**Nanobody mutants against a RanGAP-type protein**

The target is a Ran GTPase-activating protein (RanGAP) from Fuerstiella marisgermanici, possibly just one domain of it. RanGAP proteins stimulate GTP hydrolysis by the small GTPase Ran. The binder is a nanobody.

Target sequence: MRWPWGEGGLNCVQAMPALEMLYLDNSQISDESFSEFAANCSSSNPKLSAVFLENCAITDASKAALLQLVQHPSMSKLRLTGTKISRAVFEELFAAAPELSFSYGIGGGAEE
Starting nanobody sequence: QVQLQESGGGLVQAGGSLRLSCAASGSTSGINAMGWYRQAPGKEREQVAGINTLGNTRYADSVKGRFTISRDNDTVYLQMNSLKPEDTAVYYCAASEYYNLYKRGDYGYWGQGTQVTVSS

In silico complex, binder last:
């Protein structure tokens, strides 16, 4: 499911119980909208297994939401390349769910 | 658009050592894990070792204590010591955009392979 531009947030996703993959790449999703989605996705989207957030402007304010998302029973893949998530928050996410397929796209930041 | 080039394979006596190298080129900034798989004739391809850019490593039980994986930028190495005839296989370099070292399906880039033959 590719997310179109617009300010309706992710509310329409709550009516998609068969959704398996959510493509939010390059979207203008806010930390607030992402938090609402993450809080409801276990019940509204029980088959959800992959979320793609490449180049989204979510920040460390979404840490709690991301921790909820990785606990989703069907979750297997989370792409965070190009977000504003810090390396420290990413390392916490990886430690919490090391079996998930994470991308984290700070190529420059990965070469300390 | 990542290319992987293995080198360092060959014929060695049991108990000997080899060092494999794999250089990644192309659009490498998205590579977050690299590793080695091997395939012996008539067998399934299996993971030998993996390393990610966080410094985590993983080894197959059959090579633990004998093989060491290391990384220098876009080049990964496999130091293979105390080689056994059972290590005879084609060794493949693999690279992944994901940090997970446990899912073969996450490795999207593969080299052509280099033969390692350990004689008894």
């Amino acid at each position: 499911m590719r997310w179109p531009w617009g300010e309706g947030g992710l509310n329409c996703v709550q009516a998609m119980p068969a959704l398996e993959m959510l493509y939010l790449d390059n979207s203008q999703i806010s930390d607030e909208s992402f938090s609402e989605f993450a809080a409801n996705c276990s019940s509204s989207n029980p088959k959800l297994s992959a979320v793609f957030l490449e180049n989204c402007a979510i920040t460390d304010a979404s840490k709690a939401a991301l921790l909820q998302l990785v606990q989703h029973p069907s979750m297997s893949k989370l792409r965070l390349t190009g977000t504003k998530i810090s390396r420290a928050v990413f390392e916490e996410l990886f430690a919490a769910a090391p079996e998930l397929s994470f991308s984290y796209g700070i190529g420059g930041g990965a070469e300390e | 658009q990542v290319q992987l080039q293995e080198s360092g394979g060959g014929l060695v006596q049991a108990g000997g050592s080899l060092r494999l190298s794999c250089a990644a080129s192309g659009s490498t900034s998205g590579i977050n894990a690299m590793g080695w798989y091997r395939q012996a004739p008539g067998k399934e391809r299996e993971q030998v070792a993996g390393i990610n850019t966080l410094g985590n490593t993983r080894y197959a039980d059959s090579v633990k204590g004998r093989f060491t994986i290391s990384r220098d930028n876009d080049t990964v190495y496999l130091q293979m010591n105390s080689l056994k005839p059972e290590d005879t296989a084609v060794y493949y370099c693999a690279a992944s955009e994901y940090y997970n070292l446990y899912k073969r399906g996450d490795y999207g880039y593969w080299g052509q392979g280099t033969q390692v033959t350990v004689s008894s």

Residues are numbered sequentially along each chain. The structures and the changes in binding are all computed from modelled interfaces, not measured, so whether any of these designs really binds is unknown.

The site on the target combines a helical face (R87, F90, E91, F94), strand residues (K77, R79, S101, F102, S103) and loop residues (S76, P98, E99, L100, Y104). It is greasy around the phenylalanines and charged around R79 and E91. In the starting model, binder L54 in CDR2 sits against target E91 and F94, and CDR3 does most of the rest. There, E97 forms a salt bridge with R79, and Y98 lies over K77, S101, F102 and S103 while hydrogen bonding to R79. Y99 sits among F90, F94 and Y104 and pairs backbone to backbone with F102. N100, K103 and D106 add hydrogen bonds around S76, P98, E99 and S101.

1. The first mutant changes two neighbors in CDR3, Y to L at position 98 and Y to F at position 99, whose contacts are described above. For this double mutant, predicted affinity relative to the working design falls, and the working design stands. L98 still covers R79, F102 and S103 but loses the hydrogen bond to R79, and the E97 salt bridge goes too. F99 keeps all of its partner's contacts. The likely cost is lost polar bonding around R79, though the two mutations are not separated.

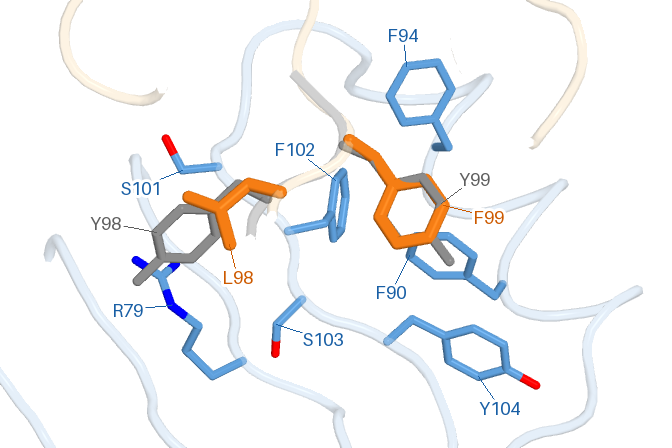
Close-up of Y98L and Y99F, with the old side chains in gray, the new ones in orange and target residues R79, F90, F94, S101, F102, S103 and Y104 in blue. The close-ups each come from a single predicted structure, whose polar contacts are dashed; the discussion ignores those that don't recur across predictions.

2. The next mutant carries Y to I at position 102 and R to E at position 104, both in CDR3 and neither in steady contact with the target beforehand. Taken together, these changes may well make the nanobody bind more tightly than the working design, by prediction, and both are carried forward. I102 now rests on target E99, while E104 still touches nothing steadily. L54 also reaches F90, but N100 gives up its hydrogen bonds to the backbone of P98 and E99. The added packing may help, but the pair cannot be split.

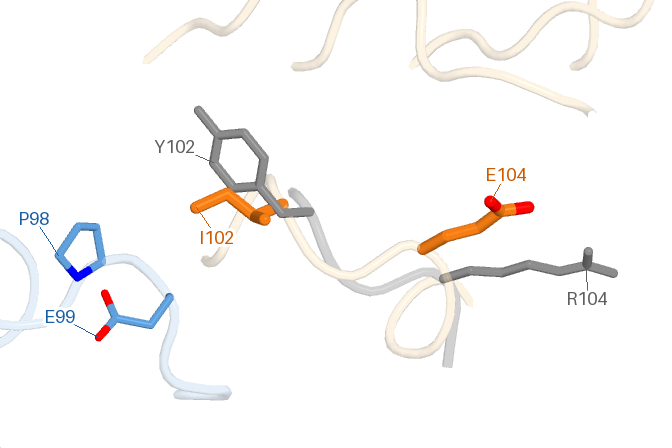
Close-up of Y102I and R104E beside target residues P98 and E99.

3. Here Y becomes E at position 98, alone. The tyrosine covers K77, R79, S101 and F102 and hydrogen bonds to R79. Y to E on this binder: the target is predicted to be bound far more loosely, and the mutation is dropped. E98 makes its own salt bridge to R79 and a hydrogen bond to S101, but E97 loses its salt bridge, Y99 its backbone pairing with F102, and K103 its bond to the S76 backbone. A carboxylate can satisfy R79, but it probably cannot replace the broad aromatic surface.

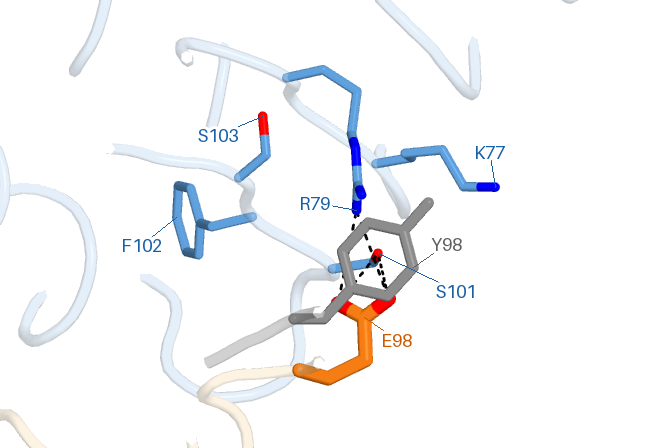
Close-up of Y98E with target residues K77, R79, S101, F102 and S103.

4. This mutant combines N to S at 32, L to V at 54, E to D at 97 and Y to F at 99. N32, in CDR1, only grazes Y104; L54 packs against F90, E91 and F94; E97 bridges to R79; Y99 is as before. With these four mutations, the binder is predicted to bind much less strongly, and none is kept. V54 merely brushes R87 and D97 loses the salt bridge, whereas F99 keeps its contacts. Shorter side chains at 54 and 97 probably fall short of their partners, though the blame cannot be divided.

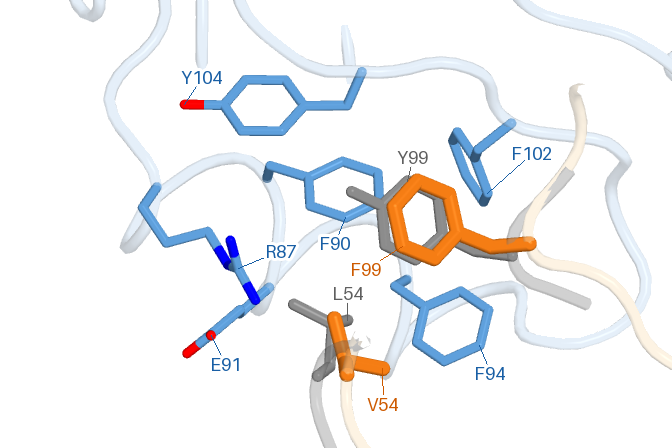
Close-up of L54V and Y99F with target residues R87, F90, E91, F94, F102 and Y104.

5. Now N to S at position 32 is tried by itself, where the asparagine makes only marginal contact with Y104. As a result of this mutation, predicted affinity toward the target is gained, and S32 joins the working design. The serine's contact with Y104 is just as marginal, so the contacts do not explain the improvement.

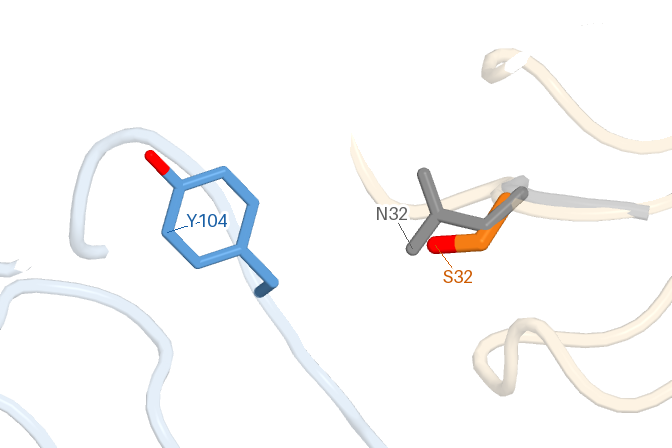
Close-up of N32S near target residue Y104.

6. Four mutations come together: S to A at 32, N to Y at 56, Y to M at 98 and Y to L at 99. S32 grazes Y104, N56 in CDR2 packs against F94, and the two tyrosines hold their usual places. For this mutant, predicted affinity falls far below that of the working design, which is unchanged. The model gives no reliable placement for the new side chains, so their contacts cannot be read. Losing both aromatic rings in CDR3 is a plausible cause, but not an isolated one.

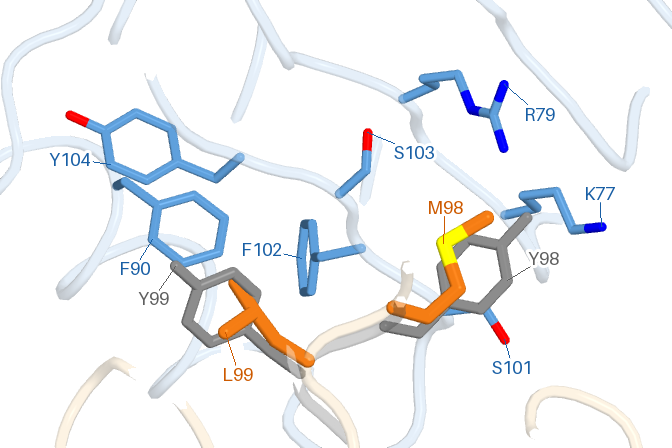
Close-up of Y98M and Y99L with target residues K77, R79, F90, S101, F102, S103 and Y104.

7. The next set is S to G at 32, Y to D at 98, N to L at 100 and I to V at 102. Before the change, S32 touches Y104 lightly, Y98 spans the R79 strand region, and N100 and I102 both lie against E99. Taken as a group, these mutations may well leave the nanobody binding far less tightly, by prediction, and they are discarded. The modelled pose is too uncertain to assign contacts. D98, like E98 earlier, lacks an aromatic surface, which may contribute.

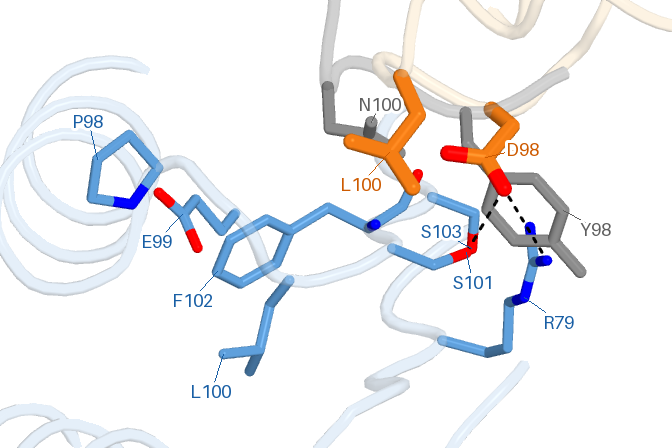
Close-up of Y98D and N100L with target residues R79, P98, E99, L100, S101, F102 and S103.

8. This mutant has T to K at 53, N to T at 56, T to I at 57 and G to S at 105. The backbone of T53 hydrogen bonds to R87 and N56 packs against F94; T57 and G105 make no steady contact. On this binder, the four together are predicted to bind the target more tightly, and all four are carried forward. K53 only skims R87, T56 keeps the packing on F94, and I57 and S105 stay clear of the target. The contacts offer no clear reason for the gain.

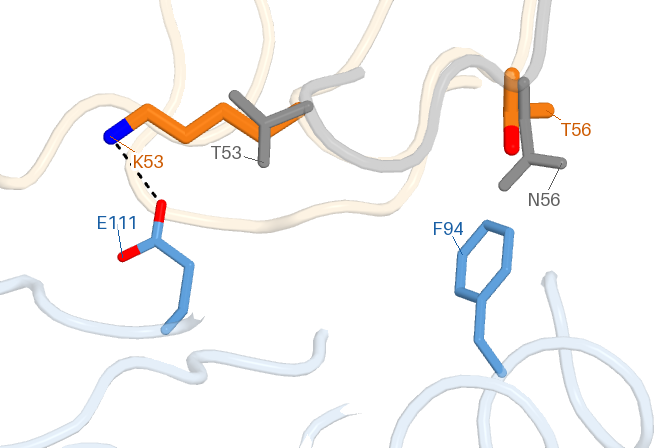
Close-up of T53K and N56T with target residues F94 and E111.

9. A single mutation follows in CDR1, S to T at position 29, where the serine has no steady contact. If the binder is given this mutation, it is predicted to bind about as strongly as before, and S29 is retained. The threonine touches nothing steadily either, which fits a position outside the interface.

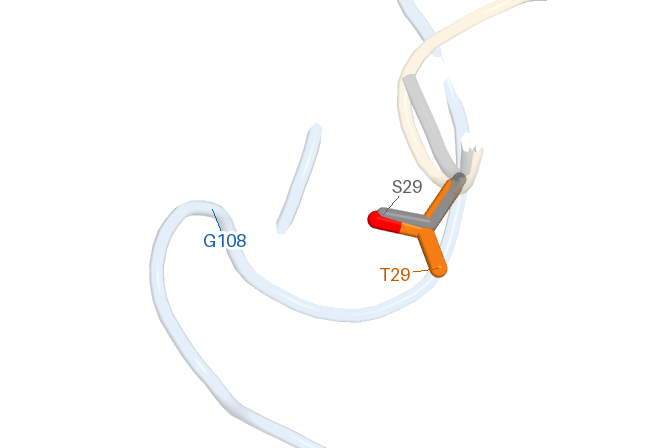
Close-up of S29T near target residue G108.

10. Both central tyrosines change again, Y to G at 98 and Y to S at 99. They cover the strand residues and the F90, F94 and Y104 pocket, respectively. As a result, much of the predicted affinity toward the target is lost, and the working design stays. No trustworthy pose emerges for the mutant. Glycine and serine offer little surface to bury, the probable reason for the drop.

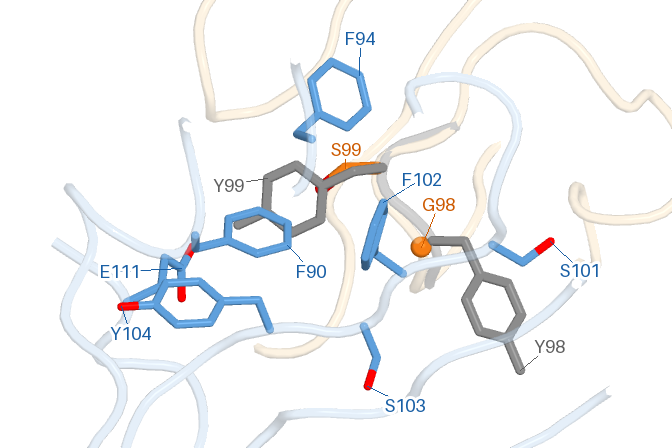
Close-up of Y98G and Y99S, laid onto the earlier design's pose, with target residues F90, F94, S101, F102, S103, Y104 and E111.

11. N becomes I at position 52 in CDR2, and Y becomes N at 98. N52 just grazes F94, and Y98 is in its familiar position. For this pair, predicted affinity relative to the working design falls sharply, and neither mutation is kept. I52 gains packing on F94, and N98 keeps the hydrogen bond to R79 but covers only S101. L54 leaves E91 and F94 for R87, and the E97 salt bridge disappears. Asparagine is polar enough for R79 but probably too small to cover the surface.

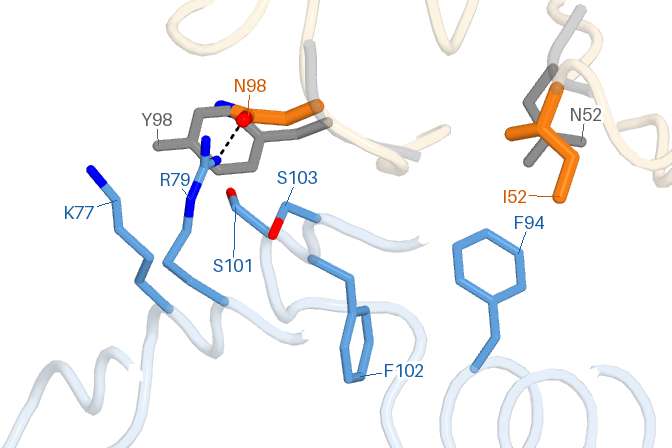
Close-up of N52I and Y98N with target residues K77, R79, F94, S101, F102 and S103.

12. Four changes are made: S to G at 29, N to D at 52, L to V at 54 and K to R at 103. S29 is free of the target, N52 skims F94, L54 packs against F90, E91 and F94, and K103 hydrogen bonds to S101 and to the backbone of S76 and E99. Taken together, they may well make binding much weaker, by prediction, and the set is rejected. With no dependable pose, the contacts cannot say which mutation matters.

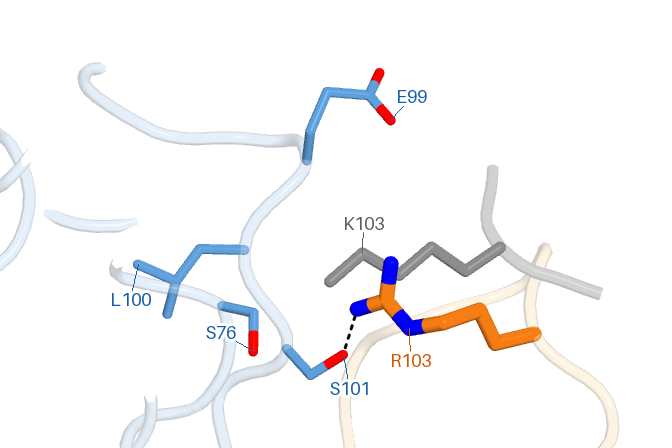
Close-up of K103R with target residues S76, E99, L100 and S101.

13. Two CDR2 residues change, N to S at 52 and L to F at 54, from the same starting contacts as in the previous mutant. On this binder, the pair is predicted to bind the target far more loosely, and it is dropped. The new contacts are unresolved. A bulkier ring at 54 may not fit where leucine does, but S52 could share the blame.

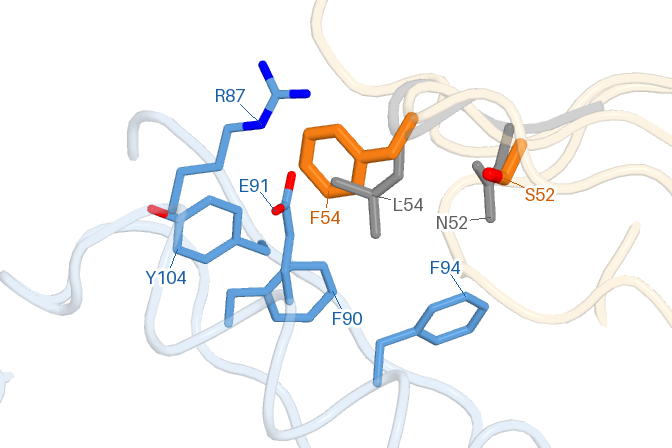
Close-up of N52S and L54F with target residues R87, F90, E91, F94 and Y104.

14. This mutant joins N to S at 52, E to D at 97, Y to K at 98 and Y to I at 99, touching the R79 salt bridge and both tyrosine sites. If the binder takes on all four, it is predicted to bind far less strongly, and it goes no further. The pose is again unreliable. K98 would set a positive charge near K77 and R79, a likely source of repulsion.

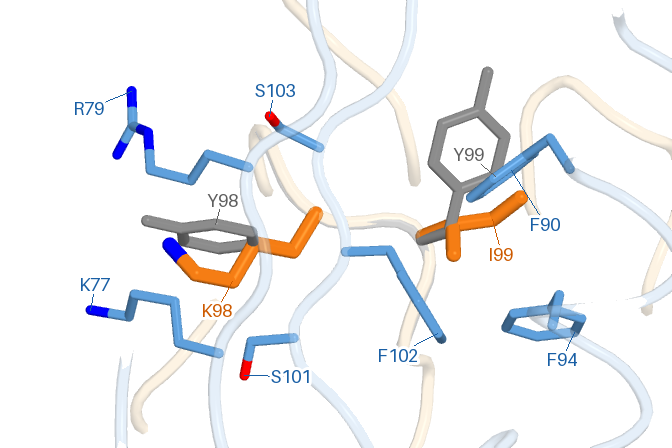
Close-up of Y98K and Y99I, laid onto the earlier design's pose, with target residues K77, R79, F90, F94, S101, F102 and S103.

15. Next come T to V at 56, N to Y at 100, K to R at 103 and G to A at 108. T56 packs against F94; N100 packs on E99 and now hydrogen bonds to its backbone; K103 has its three hydrogen bonds; G108 has no steady contact. As a result of these mutations, much of the predicted affinity is lost, and the working design is unchanged. V56 barely meets F94, Y100 loses its hydrogen bond, and R103 loses the one to S76. Fewer polar links in CDR3 may explain part of this.

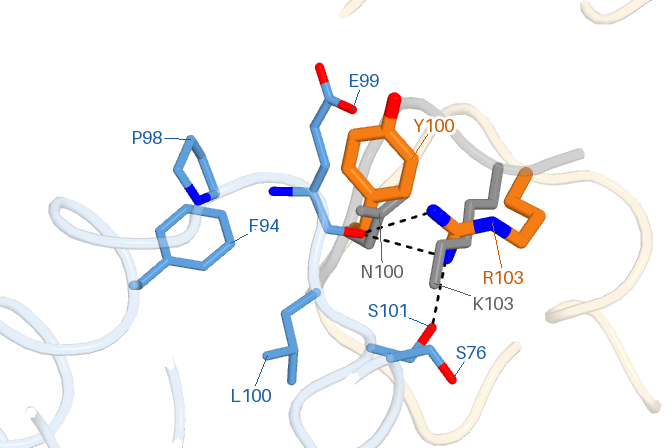
Close-up of N100Y and K103R with target residues S76, F94, P98, E99, L100 and S101.

16. The set here is S to N at 32, K to I at 53, K to R at 103 and S to G at 105; positions 32 and 105 return to their original residues. Only K103 has strong contacts beforehand, while K53 grazes R87. For this mutant, predicted affinity drops far below the working design, which stands. R103 keeps the E99 backbone bond and packs on S76, but loses its hydrogen bond to S101, and L54 loses F90. Arginine's larger head group may suit this spot less well than lysine's, though four changes are mixed.

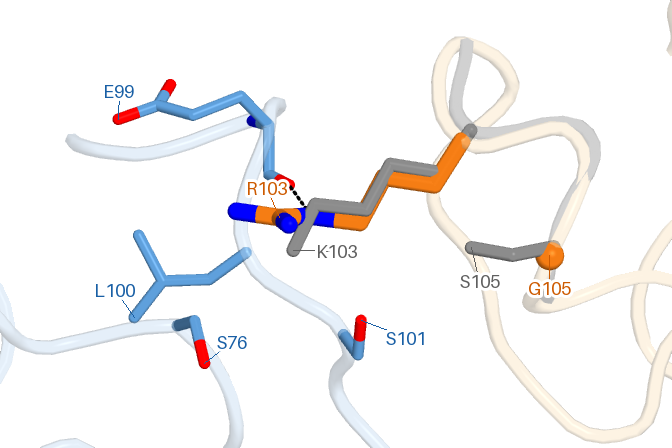
Close-up of K103R and S105G with target residues S76, E99, L100 and S101.

17. Four CDR3 mutations are combined: E to Y at 97, Y to H at 98, Y to L at 99 and D to S at 106. They replace the salt bridge to R79, both tyrosines and a hydrogen bond to S101. Taken as a set, they may well leave the binder far weaker than the working design, by prediction, and none is retained. No firm pose is available. Removing the negative charge opposite R79 is one plausible cost among several.

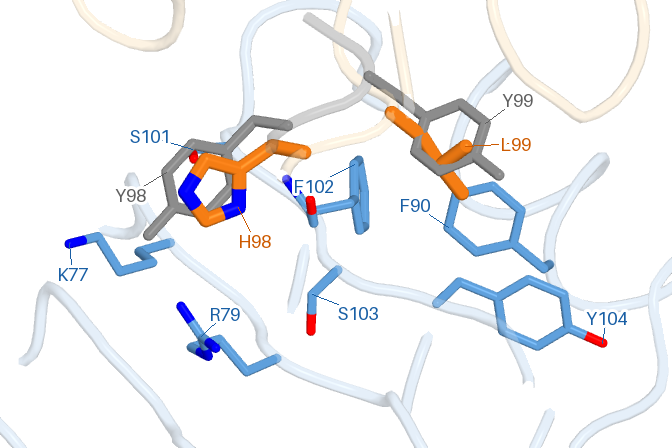
Close-up of Y98H and Y99L with target residues K77, R79, F90, S101, F102, S103 and Y104.

18. Finally, K becomes H at position 53, alone, where the lysine only skims R87. On this binder, the mutation is predicted to bind the target about as well as the working design, so K53 stays. The backbone of H53 hydrogen bonds to R87, yet this brings no visible benefit.

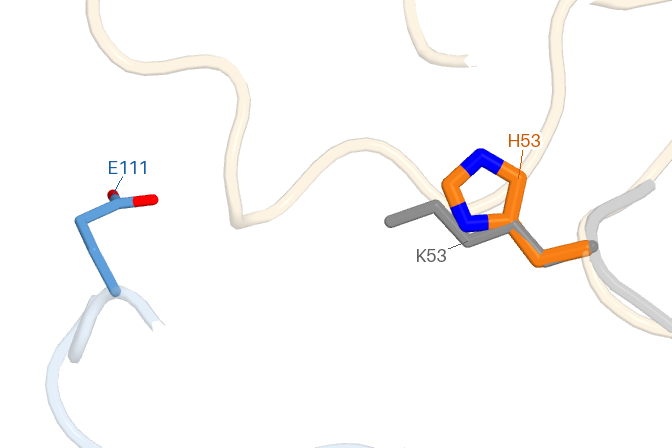
Close-up of K53H near target residue E111.

The best design overall is the one reached with the eighth mutant. It carries N32S, T53K, N56T, T57I, Y102I, R104E and S105 in place of G105, and is predicted to bind far more strongly than the starting nanobody.

Final nanobody sequence: QVQLQESGGGLVQAGGSLRLSCAASGSTSGISAMGWYRQAPGKEREQVAGINKLGTIRYADSVKGRFTISRDNDTVYLQMNSLKPEDTAVYYCAASEYYNLIKESDYGYWGQGTQVTVSS

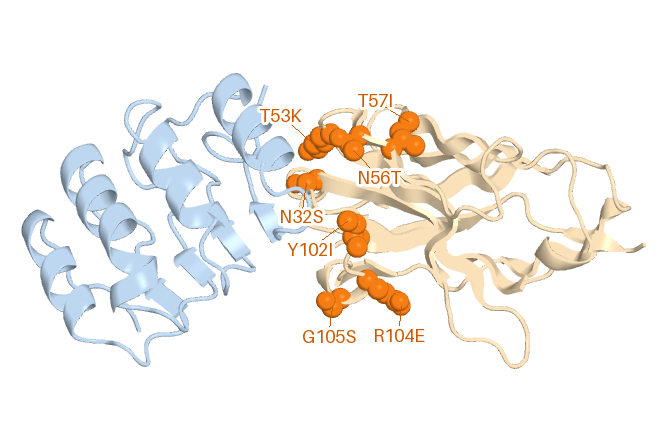
The whole final complex, with the target in pale blue, the binder in pale orange and the side chains that differ from the start as orange spheres.

What does this target want from a binder? The predictions favor a tyrosine at 98, which combines aromatic cover over K77, S101, F102 and S103 with a hydrogen bond to R79. Every substitute tried there does worse, although only glutamate was tested alone. They also favor an aromatic residue at 99, set among F90, F94 and Y104. Phenylalanine keeps those contacts, but was never tested alone.

Around these two, the predictions favor a medium-sized greasy side chain at 54, glutamate at 97 to face R79, and lysine at 103 to hydrogen bond around S76, E99 and S101. Every mutant that altered one of these was much worse, but always with other changes. N100 and I102 lie against E99, and T56 against F94; the evidence there is equally mixed. Serine at 32 has the clearest single-mutation support, without a contact to explain it, while 29 and 53 tolerate the single swaps tried.

What to avoid is trading the tyrosine at 98 for a small, charged or purely greasy residue, shortening the side chains at 54 and 97, and assuming that one retained bond to R79 makes up for lost aromatic surface.